Biochemist: The target is a type I restriction modification DNA specificity domain-containing protein from Eubacteriales. How does a small binder grip helices where greasy and charged side chains lie intermingled?

Here is the target: MKIGDICSYASKSAIKAGEAVDGAEYMFFTSSSDENKRYSDYQIDGEGIIMGTGGNATLHYYSGKFAVSTDCVVLQPDKNVECKYLYYFFKANMKVLEAGFKGAGLKHTNKNYINDIEINVIPNIEEQKETIALFDKLQKIIDGRQAELKELDELIKARFVEMFGDPIANPMGWSTERLESACKIIVDCPHSTPNYTTENTGYMCIRTSIVKKNHILWDEIEYIFEEEFNKRIQRKQPEKGDVIYTREGAILGIAAIIDRECNVALGQRSMLLSPDTEKCTSEFLSYAMNCQSFLDNALRGQSGSASPHINVGDIKAFEMIIPPIEMQREFSAFTKQVDKSKAVVQAAHVITRNSHSRRKQKCRILNF

And the starting 79-residue minibinder: MIEEIEELGIDEETLRLALEAVEEMPDEFIIKLAEIVANIVENIDDEELKKLLKEALKEGKEDPEKARETLRELIKAAS

In silico complex, binder last:
Amino acid sequence: MKIGDICSYASKSAIKAGEAVDGAEYMFFTSSSDENKRYSDYQIDGEGIIMGTGGNATLHYYSGKFAVSTDCVVLQPDKNVECKYLYYFFKANMKVLEAGFKGAGLKHTNKNYINDIEINVIPNIEEQKETIALFDKLQKIIDGRQAELKELDELIKARFVEMFGDPIANPMGWSTERLESACKIIVDCPHSTPNYTTENTGYMCIRTSIVKKNHILWDEIEYIFEEEFNKRIQRKQPEKGDVIYTREGAILGIAAIIDRECNVALGQRSMLLSPDTEKCTSEFLSYAMNCQSFLDNALRGQSGSASPHINVGDIKAFEMIIPPIEMQREFSAFTKQVDKSKAVVQAAHVITRNSHSRRKQKCRILNF
Amino acid sequence: MIEEIEELGIDEETLRLALEAVEEMPDEFIIKLAEIVANIVENIDDEELKKLLKEALKEGKEDPEKARETLRELIKAAS
Repeated sequence: MKIGDICSYASKSAIKAGEAVDGAEYMFFTSSSDENKRYSDYQIDGEGIIMGTGGNATLHYYSGKFAVSTDCVVLQPDKNVECKYLYYFFKANMKVLEAGFKGAGLKHTNKNYINDIEINVIPNIEEQKETIALFDKLQKIIDGRQAELKELDELIKARFVEMFGDPIANPMGWSTERLESACKIIVDCPHSTPNYTTENTGYMCIRTSIVKKNHILWDEIEYIFEEEFNKRIQRKQPEKGDVIYTREGAILGIAAIIDRECNVALGQRSMLLSPDTEKCTSEFLSYAMNCQSFLDNALRGQSGSASPHINVGDIKAFEMIIPPIEMQREFSAFTKQVDKSKAVVQAAHVITRNSHSRRKQKCRILNF
Repeated sequence: MIEEIEELGIDEETLRLALEAVEEMPDEFIIKLAEIVANIVENIDDEELKKLLKEALKEGKEDPEKARETLRELIKAAS
């Protein structure tokens, strides 16, 4: 059966996304994943699935009084389909929603595409409610997992400050060096825009969107073809132990470690820092540069800038504390030990998931 | 979201790393890890098992060796 056979749409909104009102009473959904916007009135009092129609696929569920922007649609299913069951169907199949976004500039989807989406099996209401209850619990587990992993990351940050102090205030009086002197080499990224592909060519290219504080989202890696890869690595091929530093745009002033052997090149708006391992470790360098005080200091001359950036020369001139290398190696060992302990968190989640496994196998809404 | 939970399997290497972490982590940090795990097991859908794990992990807050023992057993049960 098709979504258009089992759903109707709420009345079209006339409220523009920019009309959000901070601190207002009602939820306000726009064509974004953001759920923090509010509005002073509501358009819908009930259940709805909110889909953004511009940019990329976005999906929300709400039950209560809410408003949406002009670039959203609100689906409301027929009496035999629970709204939250259908929400979980879409949430598990976001790639199907994304495939409907077309256009050269800002991509859009439409109701005709959404209506033609197929859903093969809708169980009775009781089975739908059992599925909802299971996925509500699984969603709570997912939300809690990120908080738990964040707690482990906070242990590493706390250990850094305990061992070395703040890297800018330098309360322990460590010697300092220019970043350029603490590295064997610092290489700017090539200025050209990479021709990214999702096809695994064997030649990785790191877009800044996957650069996070102290790590890279390797599961989101994109590729380039060999000819472009060879051009991008001419000055230096990035290697395990090198640090990527972002220097421009929305993802600014973030360091991450290349923590594995791979054929990888940098995309745009970043630099490669290859530490001198007699002076500093990769982990020390990355965690020091990711301290908020370090970023604040790096941006001091950027106040009032509409498009913040850090010049290559200013990056090379960063003043780095250089504690004894053996203390830095102790810190590096600690970071690796904490990273291993994330496996303990995974094991605990497996036990929790297994307590639900019988119900999850029955539910099978992931079966296409 | 649902795929994320279903992809949280534990293979032999993850099992080995988890056991190594429990043995190698200092006492002050193993207690903190046990606190984190206690929050995770709150979501277990078996009231008898949940009660037993919470009590064992609670005792580990003041006894690092008991915390290691409880975590070690939990990790092995996940395999």

Structural biologist: Every structure and binding change here comes from a computer model's assessment of the interface, not from measurement. Residues I number up to 79 are the binder's; higher ones are the target's.

Biochemist: Your verdict on I5L+I10F+N39R: tighter, looser or the same?

Structural biologist: I5 touches L138, I142 and R353, I10 covers A347 and V350, and N39 grazes E148. The prediction is much tighter, making this the parent sequence. L5 trades L138 for I141, F10 rests on A347, and R39 forms a salt bridge with E151. That charge pairing plausibly helps, though no replacement is isolated.

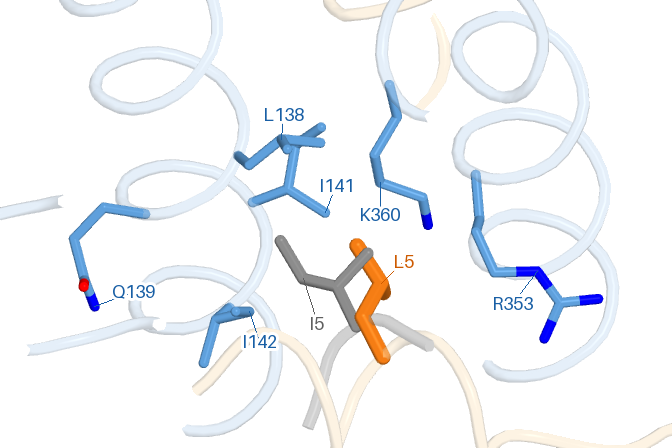
I5L near target I141, I142 and R353, with the old side chain gray, the new orange and target residues blue. Dashes in these pictures mark polar contacts in a single prediction; some don't hold up in repeat predictions, and the text doesn't count them.

Biochemist: Does G9T+F29L+L53F damage binding?

Structural biologist: G9 has a backbone hydrogen bond to Q346, F29 meets F334, and L53 has no steady partner. It doesn't; predicted binding improves, and this becomes the parent sequence. T9 and L29 keep those partners, F53 stays unengaged, and I44 gains I351. The contacts don't clearly explain the gain.

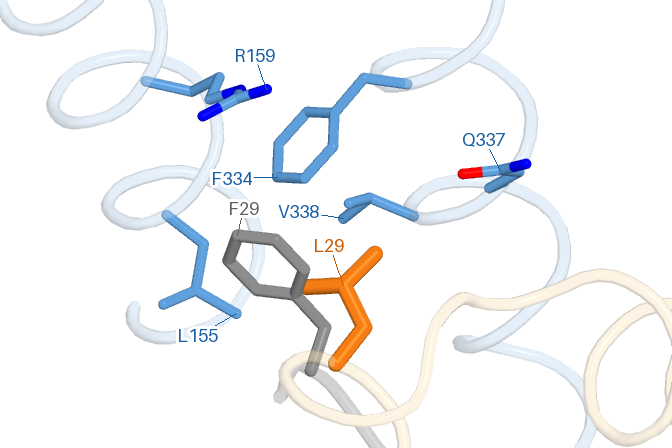
F29L beside target F334 and V338.

Biochemist: Is F10L+M25W+I44T enhancing, neutral or detrimental?

Structural biologist: F10 currently covers A347 and V350, M25 touches S341, and I44 lies against I351 and T352. Detrimental, in the model. W25 adds L152, L155, V338 and a hydrogen bond to Q337's backbone, but L10 loses V350, and T44 exchanges its packing for a hydrogen bond to S355. The lost nonpolar contact may outweigh tryptophan's additions.

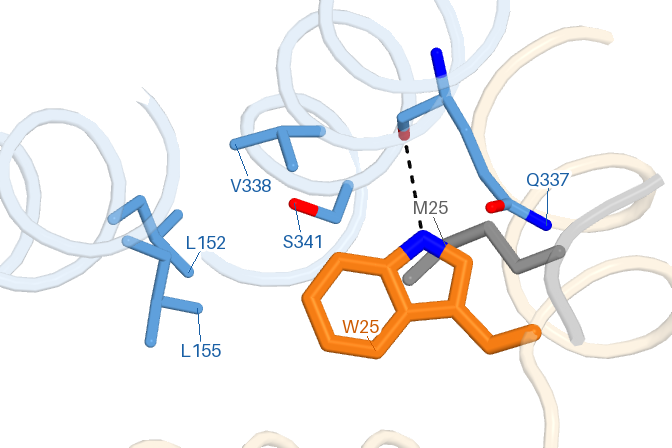
M25W among target L152, L155 and V338.

Biochemist: Does T9L+L29E+I44D bind more strongly than the parent sequence?

Structural biologist: T9 bonds to Q346, L29 touches F334, and I44 meets I351 and T352. No, predicted binding weakens greatly. There is no reliable pose to inspect, but placing carboxylates against nonpolar surfaces is probably costly.

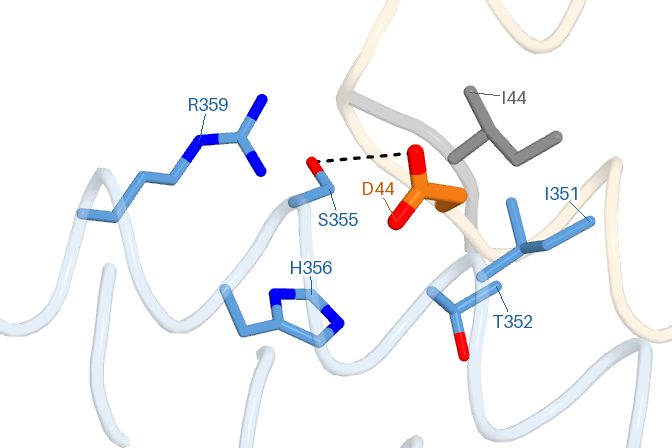
I44D near target I351 and T352.

Biochemist: What does A21G+L49Q do to affinity?

Structural biologist: A21 nestles against K340 and S341, while L49 brushes I351. It leaves computed affinity about the same, so the parent sequence stays. G21 only skims K340, and Q49 skims I351 and S355. Apparently alanine's methyl group is dispensable.

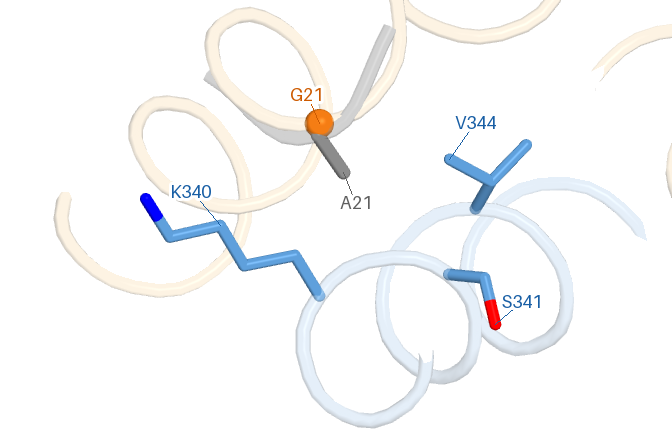
A21G beside target K340 and S341.

Biochemist: How does E4L+E24N change affinity?

Structural biologist: E4 lightly touches I142, R145 and Q146; E24 has a salt bridge to K340 and a backbone hydrogen bond to Q337. The model says it probably lowers it. L4 merely grazes I142, and N24 loses both interactions, suggesting that the charge pair matters.

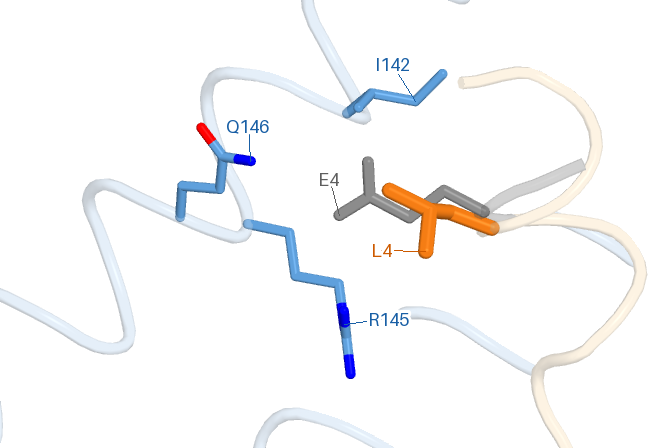
E4L near target I142, R145 and Q146.

Biochemist: Tighter, looser or the same with L5I+L17A+I36V?

Structural biologist: L5 contacts I141, I142 and R353, L17 leans on K340, and I36 spans E148, E151 and L152. Looser, by prediction. I5 loses I141, A17 disengages, and V36 keeps only E148. Shorter or differently branched side chains seem to lack the reach.

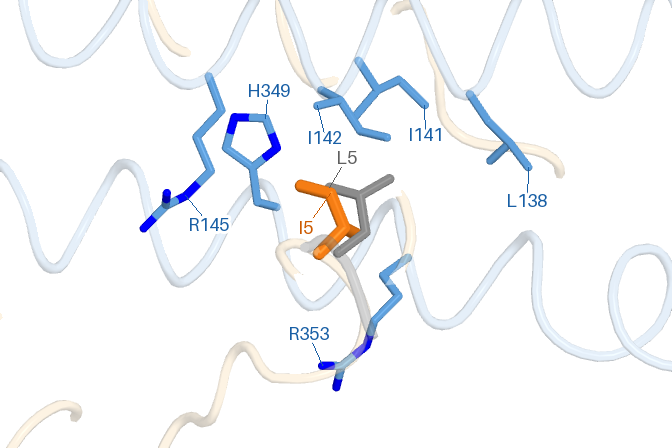
L5I among target I141, I142 and R353.

Biochemist: Does I2F+L33F harm binding?

Structural biologist: I2 touches F135, L138 and L366; L33 touches S341 and V344. It doesn't; modelled binding improves, and this mutant becomes the parent sequence. F2 lies across F135, L138, Q139 and I142, while F33 reaches L152, S341 and V345. Either ring, or both, may fill space between target side chains better.

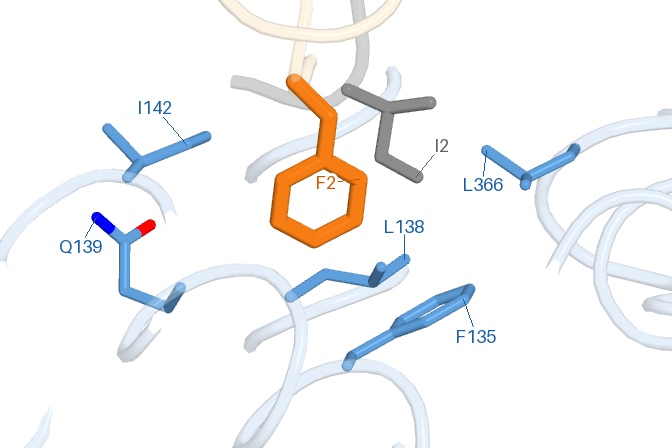
I2F beside target F135, L138 and I142.

Biochemist: How would you classify E7D+F10I+E20N?

Structural biologist: E7 brushes R353, F10 covers A347 and V350, and E20 pairs with K340. Detrimental to predicted affinity. I10 keeps both partners, but D7 and N20 have no lasting contact. Losing the K340 salt bridge is a plausible cause.

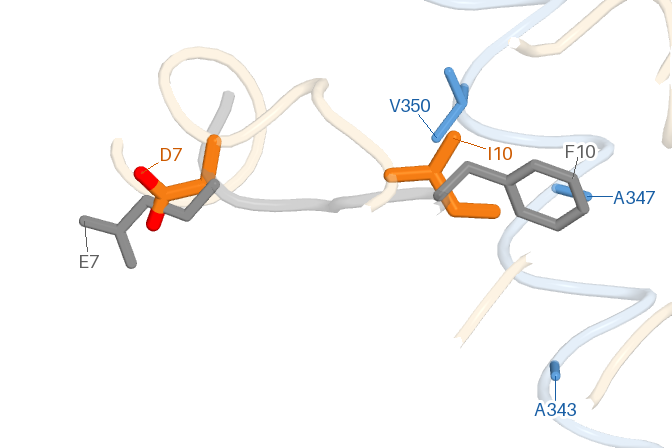
F10I and E7D, with target A343, A347 and V350.

Biochemist: Does T9L+E24Q strengthen binding?

Structural biologist: T9 bonds to Q346, and E24 pairs with K340. No, binding is expected to weaken. L9 retains the backbone bond, while Q24 offers K340 a hydrogen bond instead of a salt bridge. Again, that lysine seems to prefer an acid.

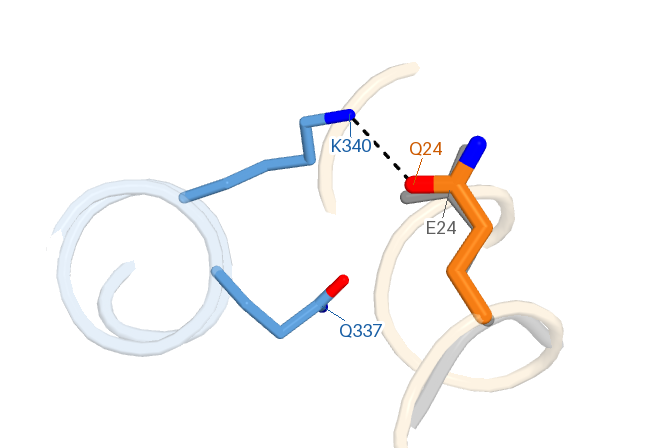
E24Q near target Q337 and K340.

Biochemist: What happens to affinity with L8M+N43A+A77W?

Structural biologist: L8 rests on Q346 and H349, N43 touches I141, and A77 grazes I351. Computed affinity hardly moves, so the parent sequence stands. M8 reaches I141, I142, R145, H349 and R353, W77 settles on I351, and A43 loses I141. Backbone bonds to R353 and H356 persist. Gains and losses may cancel.

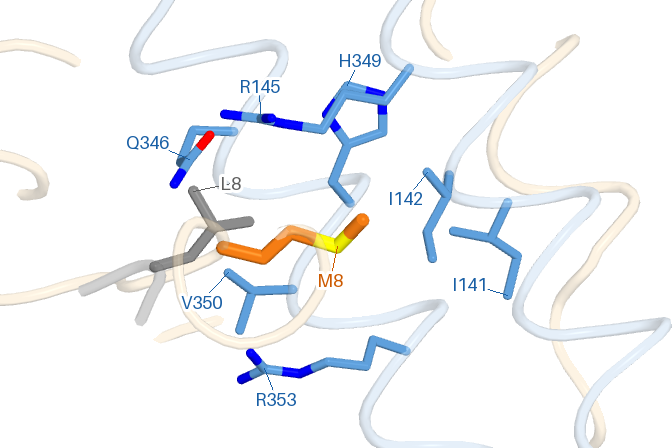
L8M among target I141, R145 and H349.

Biochemist: How does F10D+A18L+A21V alter affinity?

Structural biologist: F10 covers A347 and V350, A18 faces A343 and V344, and A21 faces K340 and S341. It probably lowers it, and sharply in the model. D10 abandons its nonpolar patch, L18 loses V344, and V21 keeps its partners. I suspect the misplaced charge, perhaps compounded by crowding where the helices approach closely.

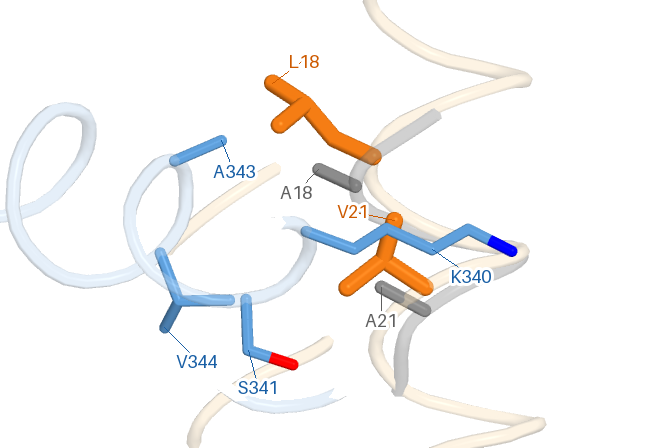
A21V and A18L near target K340, S341, A343 and V344, with the old binder laid onto the new pose.

Biochemist: Your verdict on R39Y+I40R?

Structural biologist: R39 pairs with E151, and I40 sits against E148, A348 and H349. Far looser, the model predicts, with no trustworthy pose. Tyrosine cannot keep the salt bridge, and arginine may be too long and charged for isoleucine's niche.

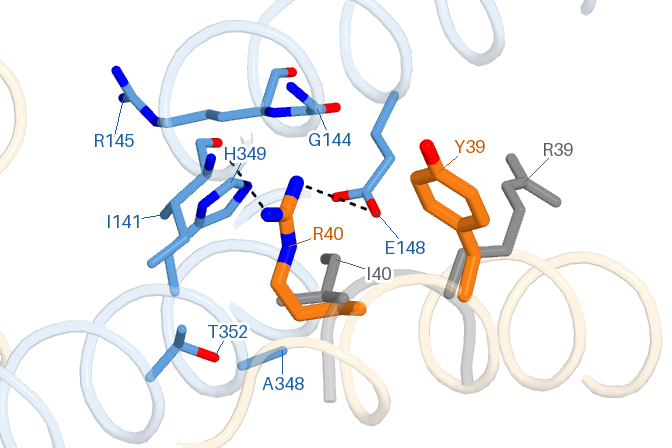
I40R and R39Y near target E148, A348 and H349.

Biochemist: Does A21L+D45A damage binding?

Structural biologist: A21 meets K340 and S341; D45 engages S355 and H356 and pairs with R359. It does; predicted binding suffers badly. The binder's placement is uncertain, so I can only infer crowding by L21, a lost salt bridge, or both.

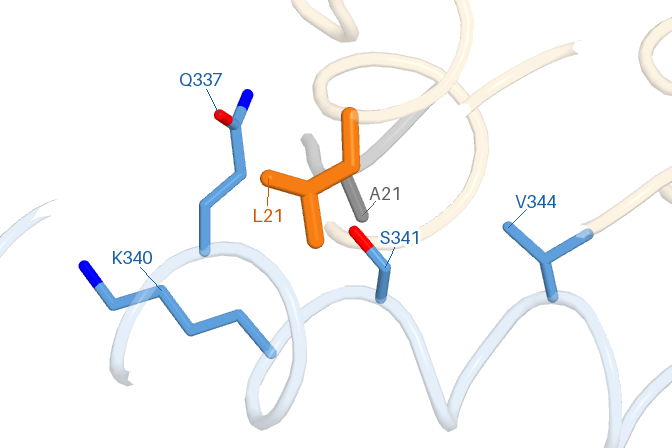
A21L beside target K340, S341 and V344.

Biochemist: Which design comes out best overall?

Structural biologist: The one carrying I2F+I5L+G9T+I10F+F29L+L33F+N39R+L53F. Its interface is confidently modelled, and it is predicted to bind far better than the start.

Its sequence is: MFEELEELTFDEETLRLALEAVEEMPDELIIKFAEIVARIVENIDDEELKKLFKEALKEGKEDPEKARETLRELIKAAS

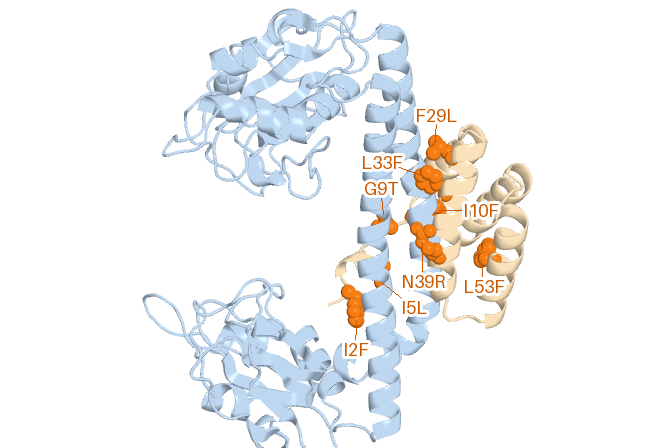
The whole final complex, with the target pale blue, the binder pale orange and side chains differing from the start as orange spheres.

Biochemist: So what does this target want from a binder?

Structural biologist: The predictions favor an extended nonpolar face: F2 and L5 around I142, a hydrophobic residue at 10 over A347 and V350, L29 on F334, F33 and I36 against L152, I40 on A348, and I44 on I351. Around it they favor complementary charges, with E20 and E24 at K340, R39 at E151 and D45 at R359.

Because replacements come in groups, each assignment is an inference. Still, the predictions argue for keeping 18 and 21 small, and against shortening 17 and 36, neutralizing those acids, or putting charge at 10, 29, 40 or 44.